Designing a minibinder against a plasmid stabilization protein

The binder covers a mostly helical surface of a plasmid stabilization protein from Phyllobacteriaceae, where exposed hydrophobic side chains lie among acidic ones.

Target sequence: MKKYFLQPAASARLEEIFLYTLDRFGPVQADEYLDGAFALFEDIAERRVAWQRIPSGFDVDGFFARYESHFVFWKLRSDNQVAIVAILHQRMDMARRLREAVGDR

Starting binder, 72 residues: RLRFNYRPFEAEYSNASGPEKQRVARRYAELAVRYLEAAGERELAAELSRRLEADAEAEDFLREFEEKLERR

Structure prediction before any mutation:
Amino acid sequence: MKKYFLQPAASARLEEIFLYTLDRFGPVQADEYLDGAFALFEDIAERRVAWQRIPSGFDVDGFFARYESHFVFWKLRSDNQVAIVAILHQRMDMARRLREAVGDR
Amino acid sequence: RLRFNYRPFEAEYSNASGPEKQRVARRYAELAVRYLEAAGERELAAELSRRLEADAEAEDFLREFEEKLERR
């Protein structure tokens, strides 16, 4: 039974990060990034990490956590599945990017 | 040591239907080509890329490519 899923924006972003890591640091580092990301998604879904609320200034309802140089954003669906809605680099304009990711639902 | 993680492909493929299955498989085969190139597996990458351009079914190639990669 799958307790989480990635929304299209998050999945596309993960692919972009994988390819960037692959090109700059090589296949082992890219594989390790993916392994760690999916381990975090599992930890989120199983409540093994604290669910920190997205700051109110972002005008987005949901939760976030840091992973490497990125922030992972998620929300809890009505069917109790965790939806991974965005993965944004810590240096991005996160408020605008996050609103775009959730608005395209 | 050197492996391409299929985890995202398996979940997306099993949840896809009809034409979506082929698009998912093709997308991951394209990622596999990029991975093989970065890993120095030029002959395997060229073979997979050539078959993708010929509209071959990506599912068969993903199995073959994964087996050859695991043997390395």

At the start, the binder's opening loop meets target Phe18, Pro27 and Asp35, its first helix reaches target Ser11 and Phe38, and its second helix lies across the target from Glu15 to Asp31. All structures and outcomes here are computed, and none has been checked by experiment. Swaps always name binder residues.

1. What does Arg7Met+Arg34Trp do to the starting design? Predicted affinity is lower, so the start is retained. Arg7, in the first helix, only grazes target Phe38, while Arg34, in the second, rests on target Leu19 and forms a salt bridge with target Asp23. The new design cannot be placed reliably. Losing that charge pair may be the cause, but the swaps are not tested separately.

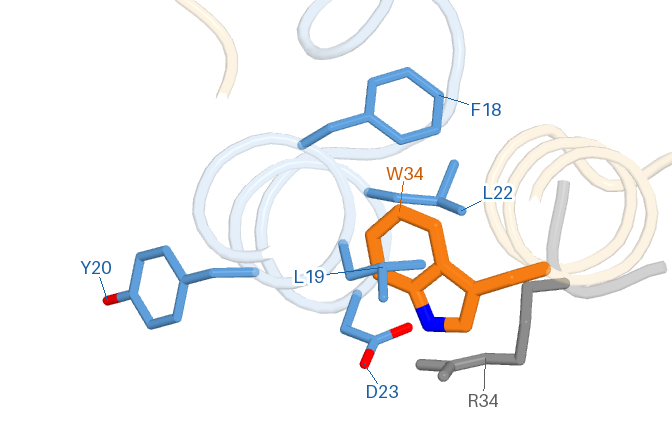
Arg34Trp, overlaid on the earlier pose, with the old side chain gray, the new one orange, and target Phe18, Leu19, Tyr20, Leu22 and Asp23 blue. Dashes in these pictures mark polar contacts in a single prediction; only those that persist from model to model count as bonds in the text.

2. How does Tyr35Asn fare in the second helix? It is predicted to be deleterious and is dropped. Tyr35 lies against target Phe18, Leu22, Pro27 and Asp31, and hydrogen bonds to the last of these. With asparagine, no dependable binding arrangement emerges, probably because a short polar side chain cannot cover this largely hydrophobic patch.

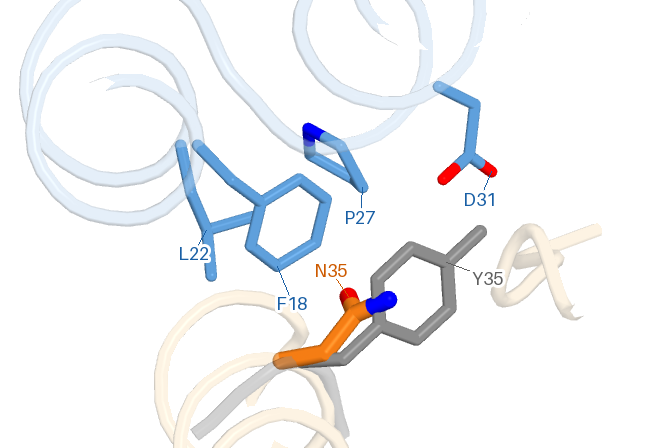
Tyr35Asn beside target Phe18, Leu22, Pro27 and Asp31.

3. What follows from Pro8Phe in the first helix? The swap is predicted to be neutral, and the start remains the best design so far. Proline touches target Phe38, whereas phenylalanine also reaches target Ser11, Leu14 and Glu15, and binder Asn5 picks up target Leu34. Broader contact alone does not guarantee a better prediction.

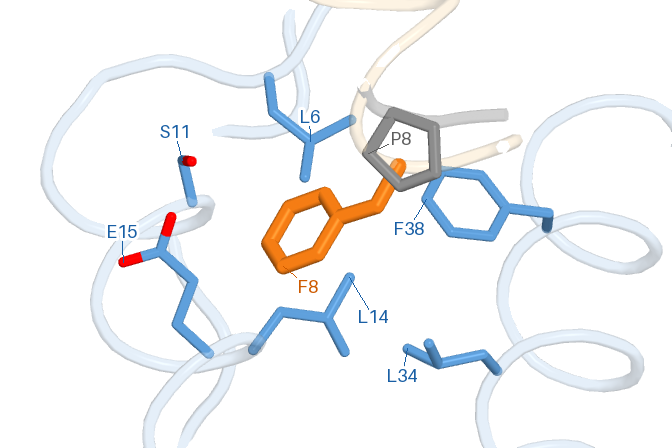
Pro8Phe among target Ser11, Leu14, Glu15 and Phe38.

4. What happens with Arg27Ile+Tyr35Arg, both in the second helix? The modelled interaction gets weaker, and neither swap is kept. Isoleucine cannot reproduce the salt bridge from Arg27 to target Glu15, and arginine brings a charge where the tyrosine ring meets target Phe18, Leu22 and Pro27. Either could matter, and the new placement is too uncertain to read.

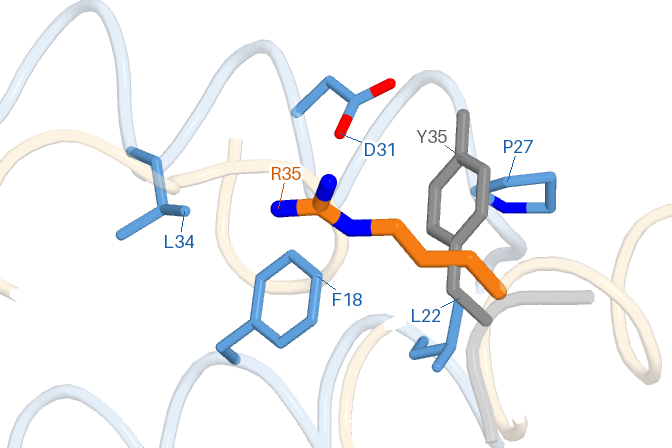
Tyr35Arg, overlaid on the earlier pose, near target Phe18, Leu22, Pro27 and Asp31.

5. How does Phe4Met+Asn5Gly+Tyr35Phe compare? Its predicted affinity is lower, so the start stands. The loop swaps remove a ring that touches target Phe18 and an amide that hydrogen bonds to target Asp35, while position 35 loses the hydroxyl available to target Asp31. With no trustworthy model of the new complex, no single swap can be blamed.

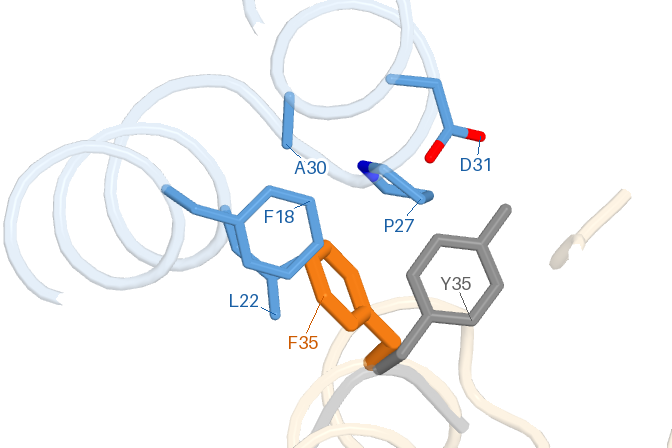
Tyr35Phe, overlaid on the earlier pose, near target Phe18, Leu22, Pro27 and Asp31.

6. What does Pro8Leu+Tyr28Trp bring? It is predicted to be beneficial and becomes the best design so far. Leu8 keeps target Phe38 and adds target Ser11, Leu14, Glu15 and Leu34. In the second helix, Trp28 brushes target Glu15, where tyrosine has no lasting contact. Binder Asn5 and Arg7 gain hydrogen bonds to target Asp31 and Tyr4, respectively, while binder Glu12 loses its bond to target Ser11. Leucine may fit the hollow well, but phenylalanine makes similar contacts without benefit, so Trp28 may share the credit.

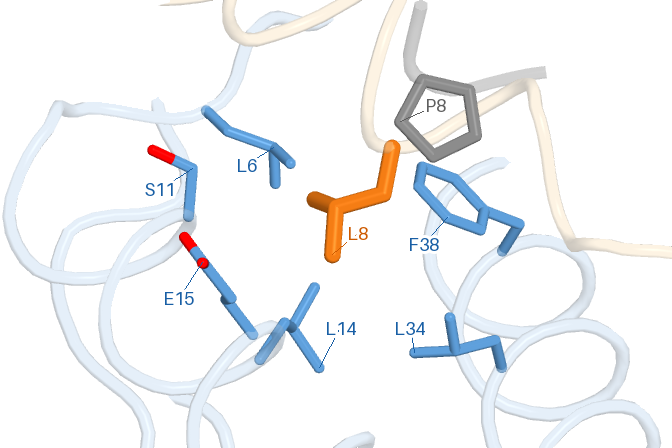
Pro8Leu among target Ser11, Leu14, Glu15, Leu34 and Phe38.

7. What about Arg34Asn+Tyr35Val+Ala39Val along the second helix? Predicted affinity is far lower, and the swaps are discarded. Beforehand, Arg34 only skims target Leu19 and Leu22, Tyr35 covers target Leu22, Pro27 and Asp31, and Ala39 sits against target Pro27. Afterward the placement is unreliable. Valine may be too small at 35 and too bulky at 39, and all the new residues tend to favor helices less.

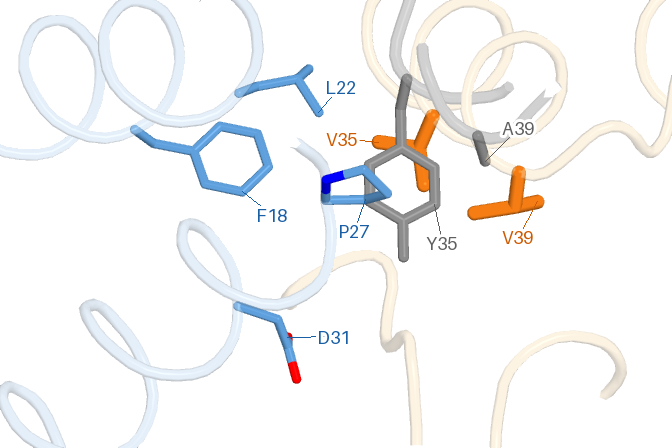
Tyr35Val+Ala39Val beside target Phe18, Leu22, Pro27 and Asp31.

8. What does Asn5Gly do on its own? The modelled interaction gets stronger, and glycine is carried forward. Asn5 touches target Leu34 and hydrogen bonds to target Asp31 and Asp35, whereas Gly5 just grazes target Phe18 and Leu34. Binder Trp28 settles against target Glu15, but binder Phe4 and Ala38 lose some packing. The contacts do not explain the gain; glycine may let the loop bend more comfortably.

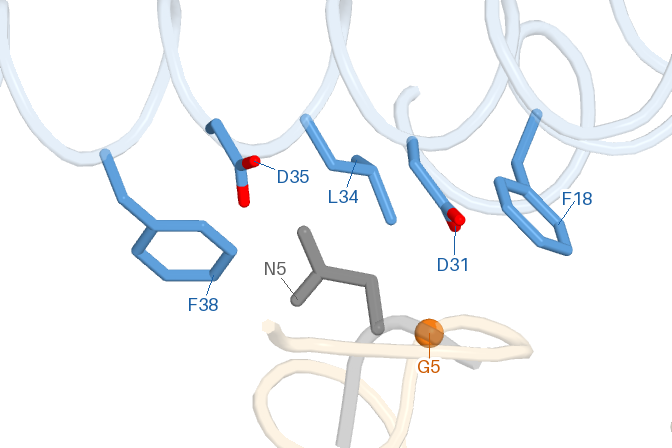
Asn5Gly near target Phe18, Asp31, Leu34 and Asp35.

9. Where does Phe4Met+Ala11Ile lead? Predicted affinity is higher, and both swaps stay. In the first helix, Ala11 has no regular partner, but Ile11 reaches target Leu6 and Phe38, plausibly extending the hydrophobic interface. In the loop, the faint contacts of Phe4 with target Phe18 and Asp31 give way to a backbone hydrogen bond from Met4 to that aspartate. Either change could contribute.

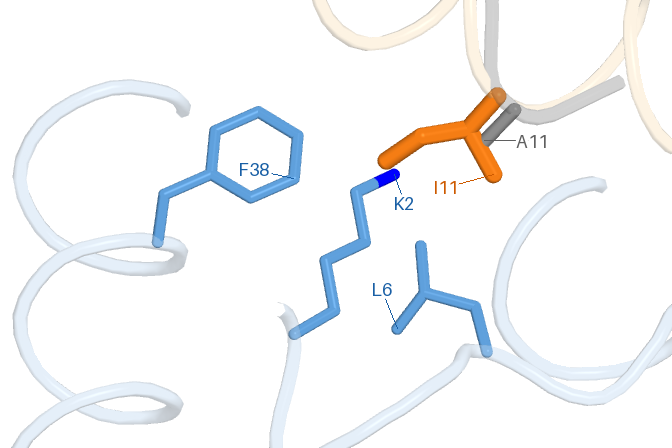
Ala11Ile near target Lys2, Leu6 and Phe38.

10. How does the second helix take Ala38Phe? The swap is predicted to be strongly deleterious, so alanine stays. Its methyl group already rests against target Pro27, and the phenylalanine design finds no convincing placement. There is probably too little room here for a ring.

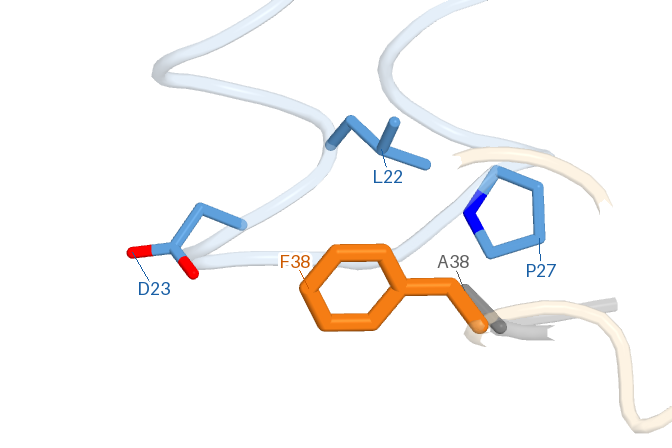
Ala38Phe beside target Leu22, Asp23 and Pro27.

11. What comes of Leu31Ile+Tyr35Phe+Ser49Arg? The modelled interaction strengthens, making this the best design so far. Ile31, in the second helix, keeps leucine's contacts with target Phe18 and Leu19 and adds target Glu15. Phe35 still covers target Phe18, Leu22, Pro27 and Asp31 without tyrosine's hydrogen bond, which suggests the bond is dispensable here. Position 49, in the third helix, stays off the interface. The benefit belongs to the combination.

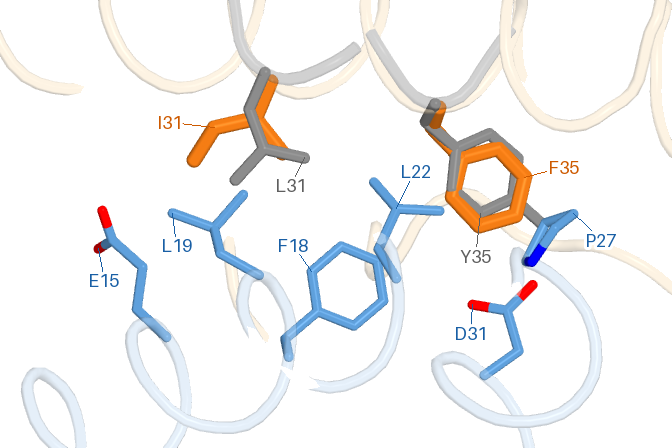
Leu31Ile+Tyr35Phe against target Glu15, Phe18, Leu19, Leu22, Pro27 and Asp31.

12. What is the effect of Glu43Asp? Predicted affinity is about the same, and the swap is not adopted. This third-helix position has no persistent target contact with either residue, and shortening the side chain preserves its charge.

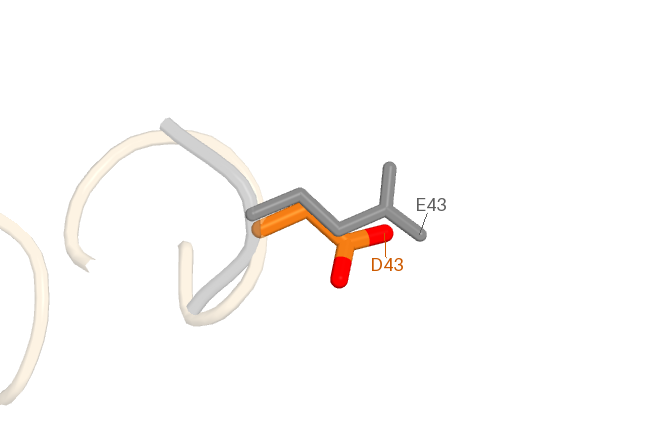
Glu43Asp, with no target residue close enough to draw.

13. How does Phe35Arg turn out? The modelled interaction gets much weaker, and phenylalanine is retained. Its ring covers target Phe18, Leu22, Pro27 and Asp31, while the arginine design cannot be positioned with confidence. Arginine could in principle pair with the aspartate, but the patch seems to need a nonpolar ring more.

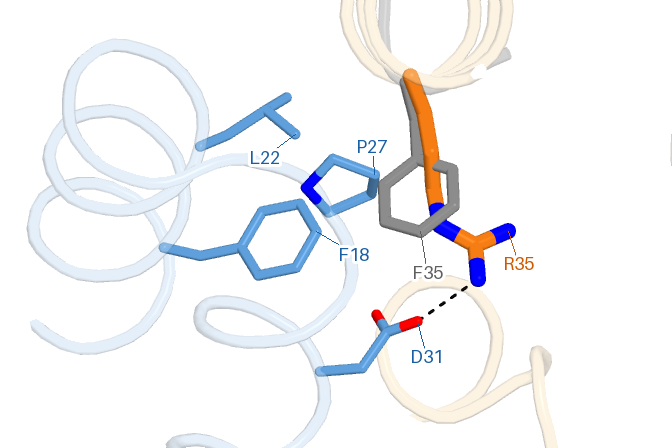
Phe35Arg beside target Phe18, Leu22, Pro27 and Asp31.

14. And what of Phe35Met? Predicted affinity is far lower, so Phe35 stays. Methionine holds on to target Phe18 and Leu22 but loses target Pro27 and Asp31. Nearby, binder Ala38 loses target Leu22 and binder Ala39 loses target Pro27, although binder Met4 gains packing. Hydrophobic character alone appears insufficient; a broad, rigid ring may seat this end of the helix.

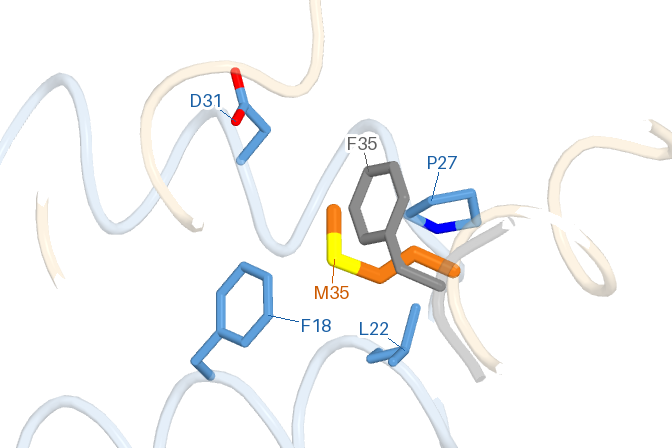
Phe35Met beside target Phe18, Leu22, Pro27 and Asp31.

15. What does Leu2Arg+Glu12Gln+Phe61Leu change? The set is predicted to be beneficial and is carried forward. In the first helix, Glu12 sits near the like charge of target Glu15, whereas neutral Gln12 hydrogen bonds to target Ser11 and Glu15. Arg2 gives up leucine's packing on target Pro27 and Val28 and only skims target Asp31 and Asp35, but binder Arg3 and Arg1 gain salt bridges to those aspartates. Position 61, in the fourth helix, makes no lasting contact. Better charge matching is a likely reason, though no swap is isolated.

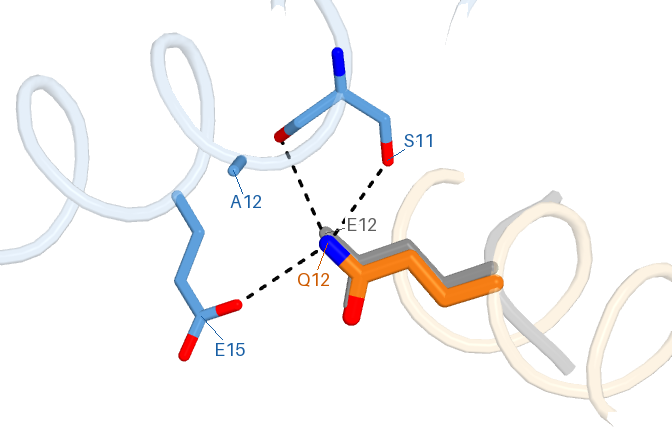
Glu12Gln near target Ser11, Ala12 and Glu15.

16. How does Ala32Gly fare in the second helix? It is predicted to be neutral, leaving the best design so far unchanged. Neither residue engages the target consistently, and binder Ala38 regains target Leu22 without evident benefit.

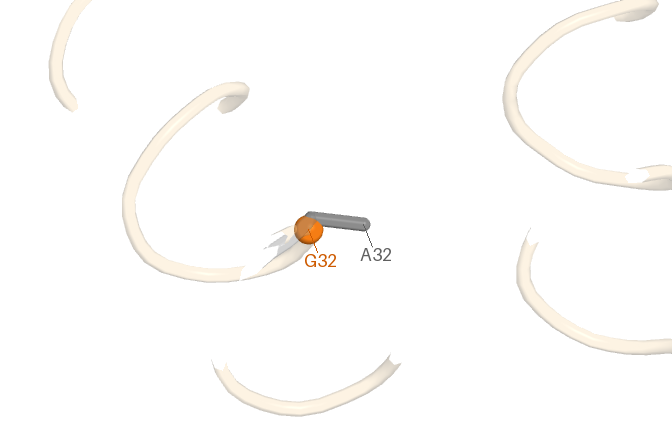
Ala32Gly, with no target residue close enough to draw.

17. What happens with Arg2Leu+Trp28Lys? The modelled interaction weakens, and the pair is set aside. Trp28 lies against target Glu15 and Phe18, whereas lysine merely brushes the latter. Leu2 recovers target Pro27 and Val28, binder Arg1 loses its salt bridge, and binder Arg3 shifts its own from target Asp31 to Asp35. The lost ring, the rearranged loop or both could be responsible.

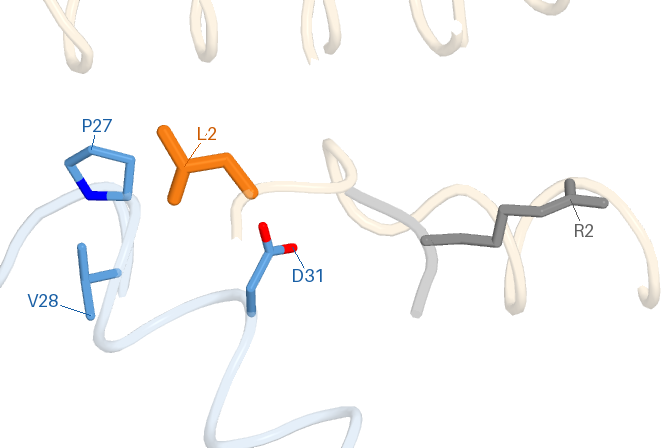
Arg2Leu, with the old binder overlaid on the new pose, near target Pro27, Val28 and Asp31.

The best design overall is design 15, with a confidently modelled interface and far higher predicted affinity than the start. It carries Leu2Arg+Phe4Met+Asn5Gly+Pro8Leu+Ala11Ile+Glu12Gln+Tyr28Trp+Leu31Ile+Tyr35Phe+Ser49Arg+Phe61Leu.

Final sequence: RRRMGYRLFEIQYSNASGPEKQRVARRWAEIAVRFLEAAGERELAAELRRRLEADAEAEDLLREFEEKLERR

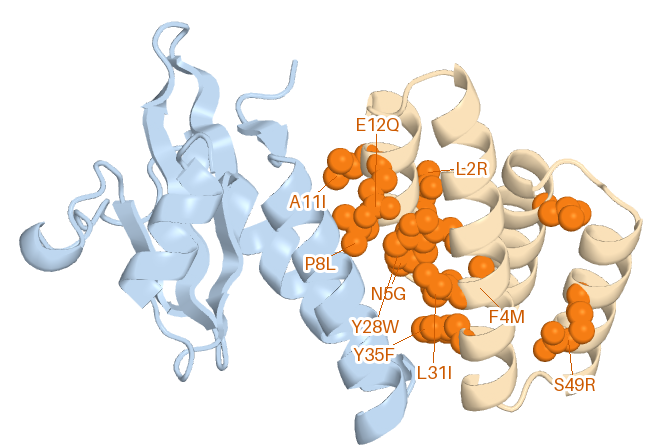
The whole final complex, with the target pale blue, the binder pale orange and side chains that differ from the start as orange spheres.

Against this target, the predictions favor a hydrophobic center with an aromatic ring at binder position 35, spanning target Phe18, Leu22, Pro27 and Asp31, and small residues at binder positions 38 and 39. As parts of combined swaps, they favor branched hydrophobic side chains at binder positions 8 and 11 around target Phe38, with binder Trp28 and Ile31 over target Phe18.

Around that center, the favored binder has glycine at position 5, a neutral hydrogen bonding side chain at 12, and arginines at 1, 3, 27 and 34 facing target Asp35, Asp31, Glu15 and Asp23, respectively. The predictions argue most clearly against a nonaromatic residue at binder position 35 or a bulky ring at 38, and more tentatively against placing an acid beside target Glu15 or removing the bordering salt bridges.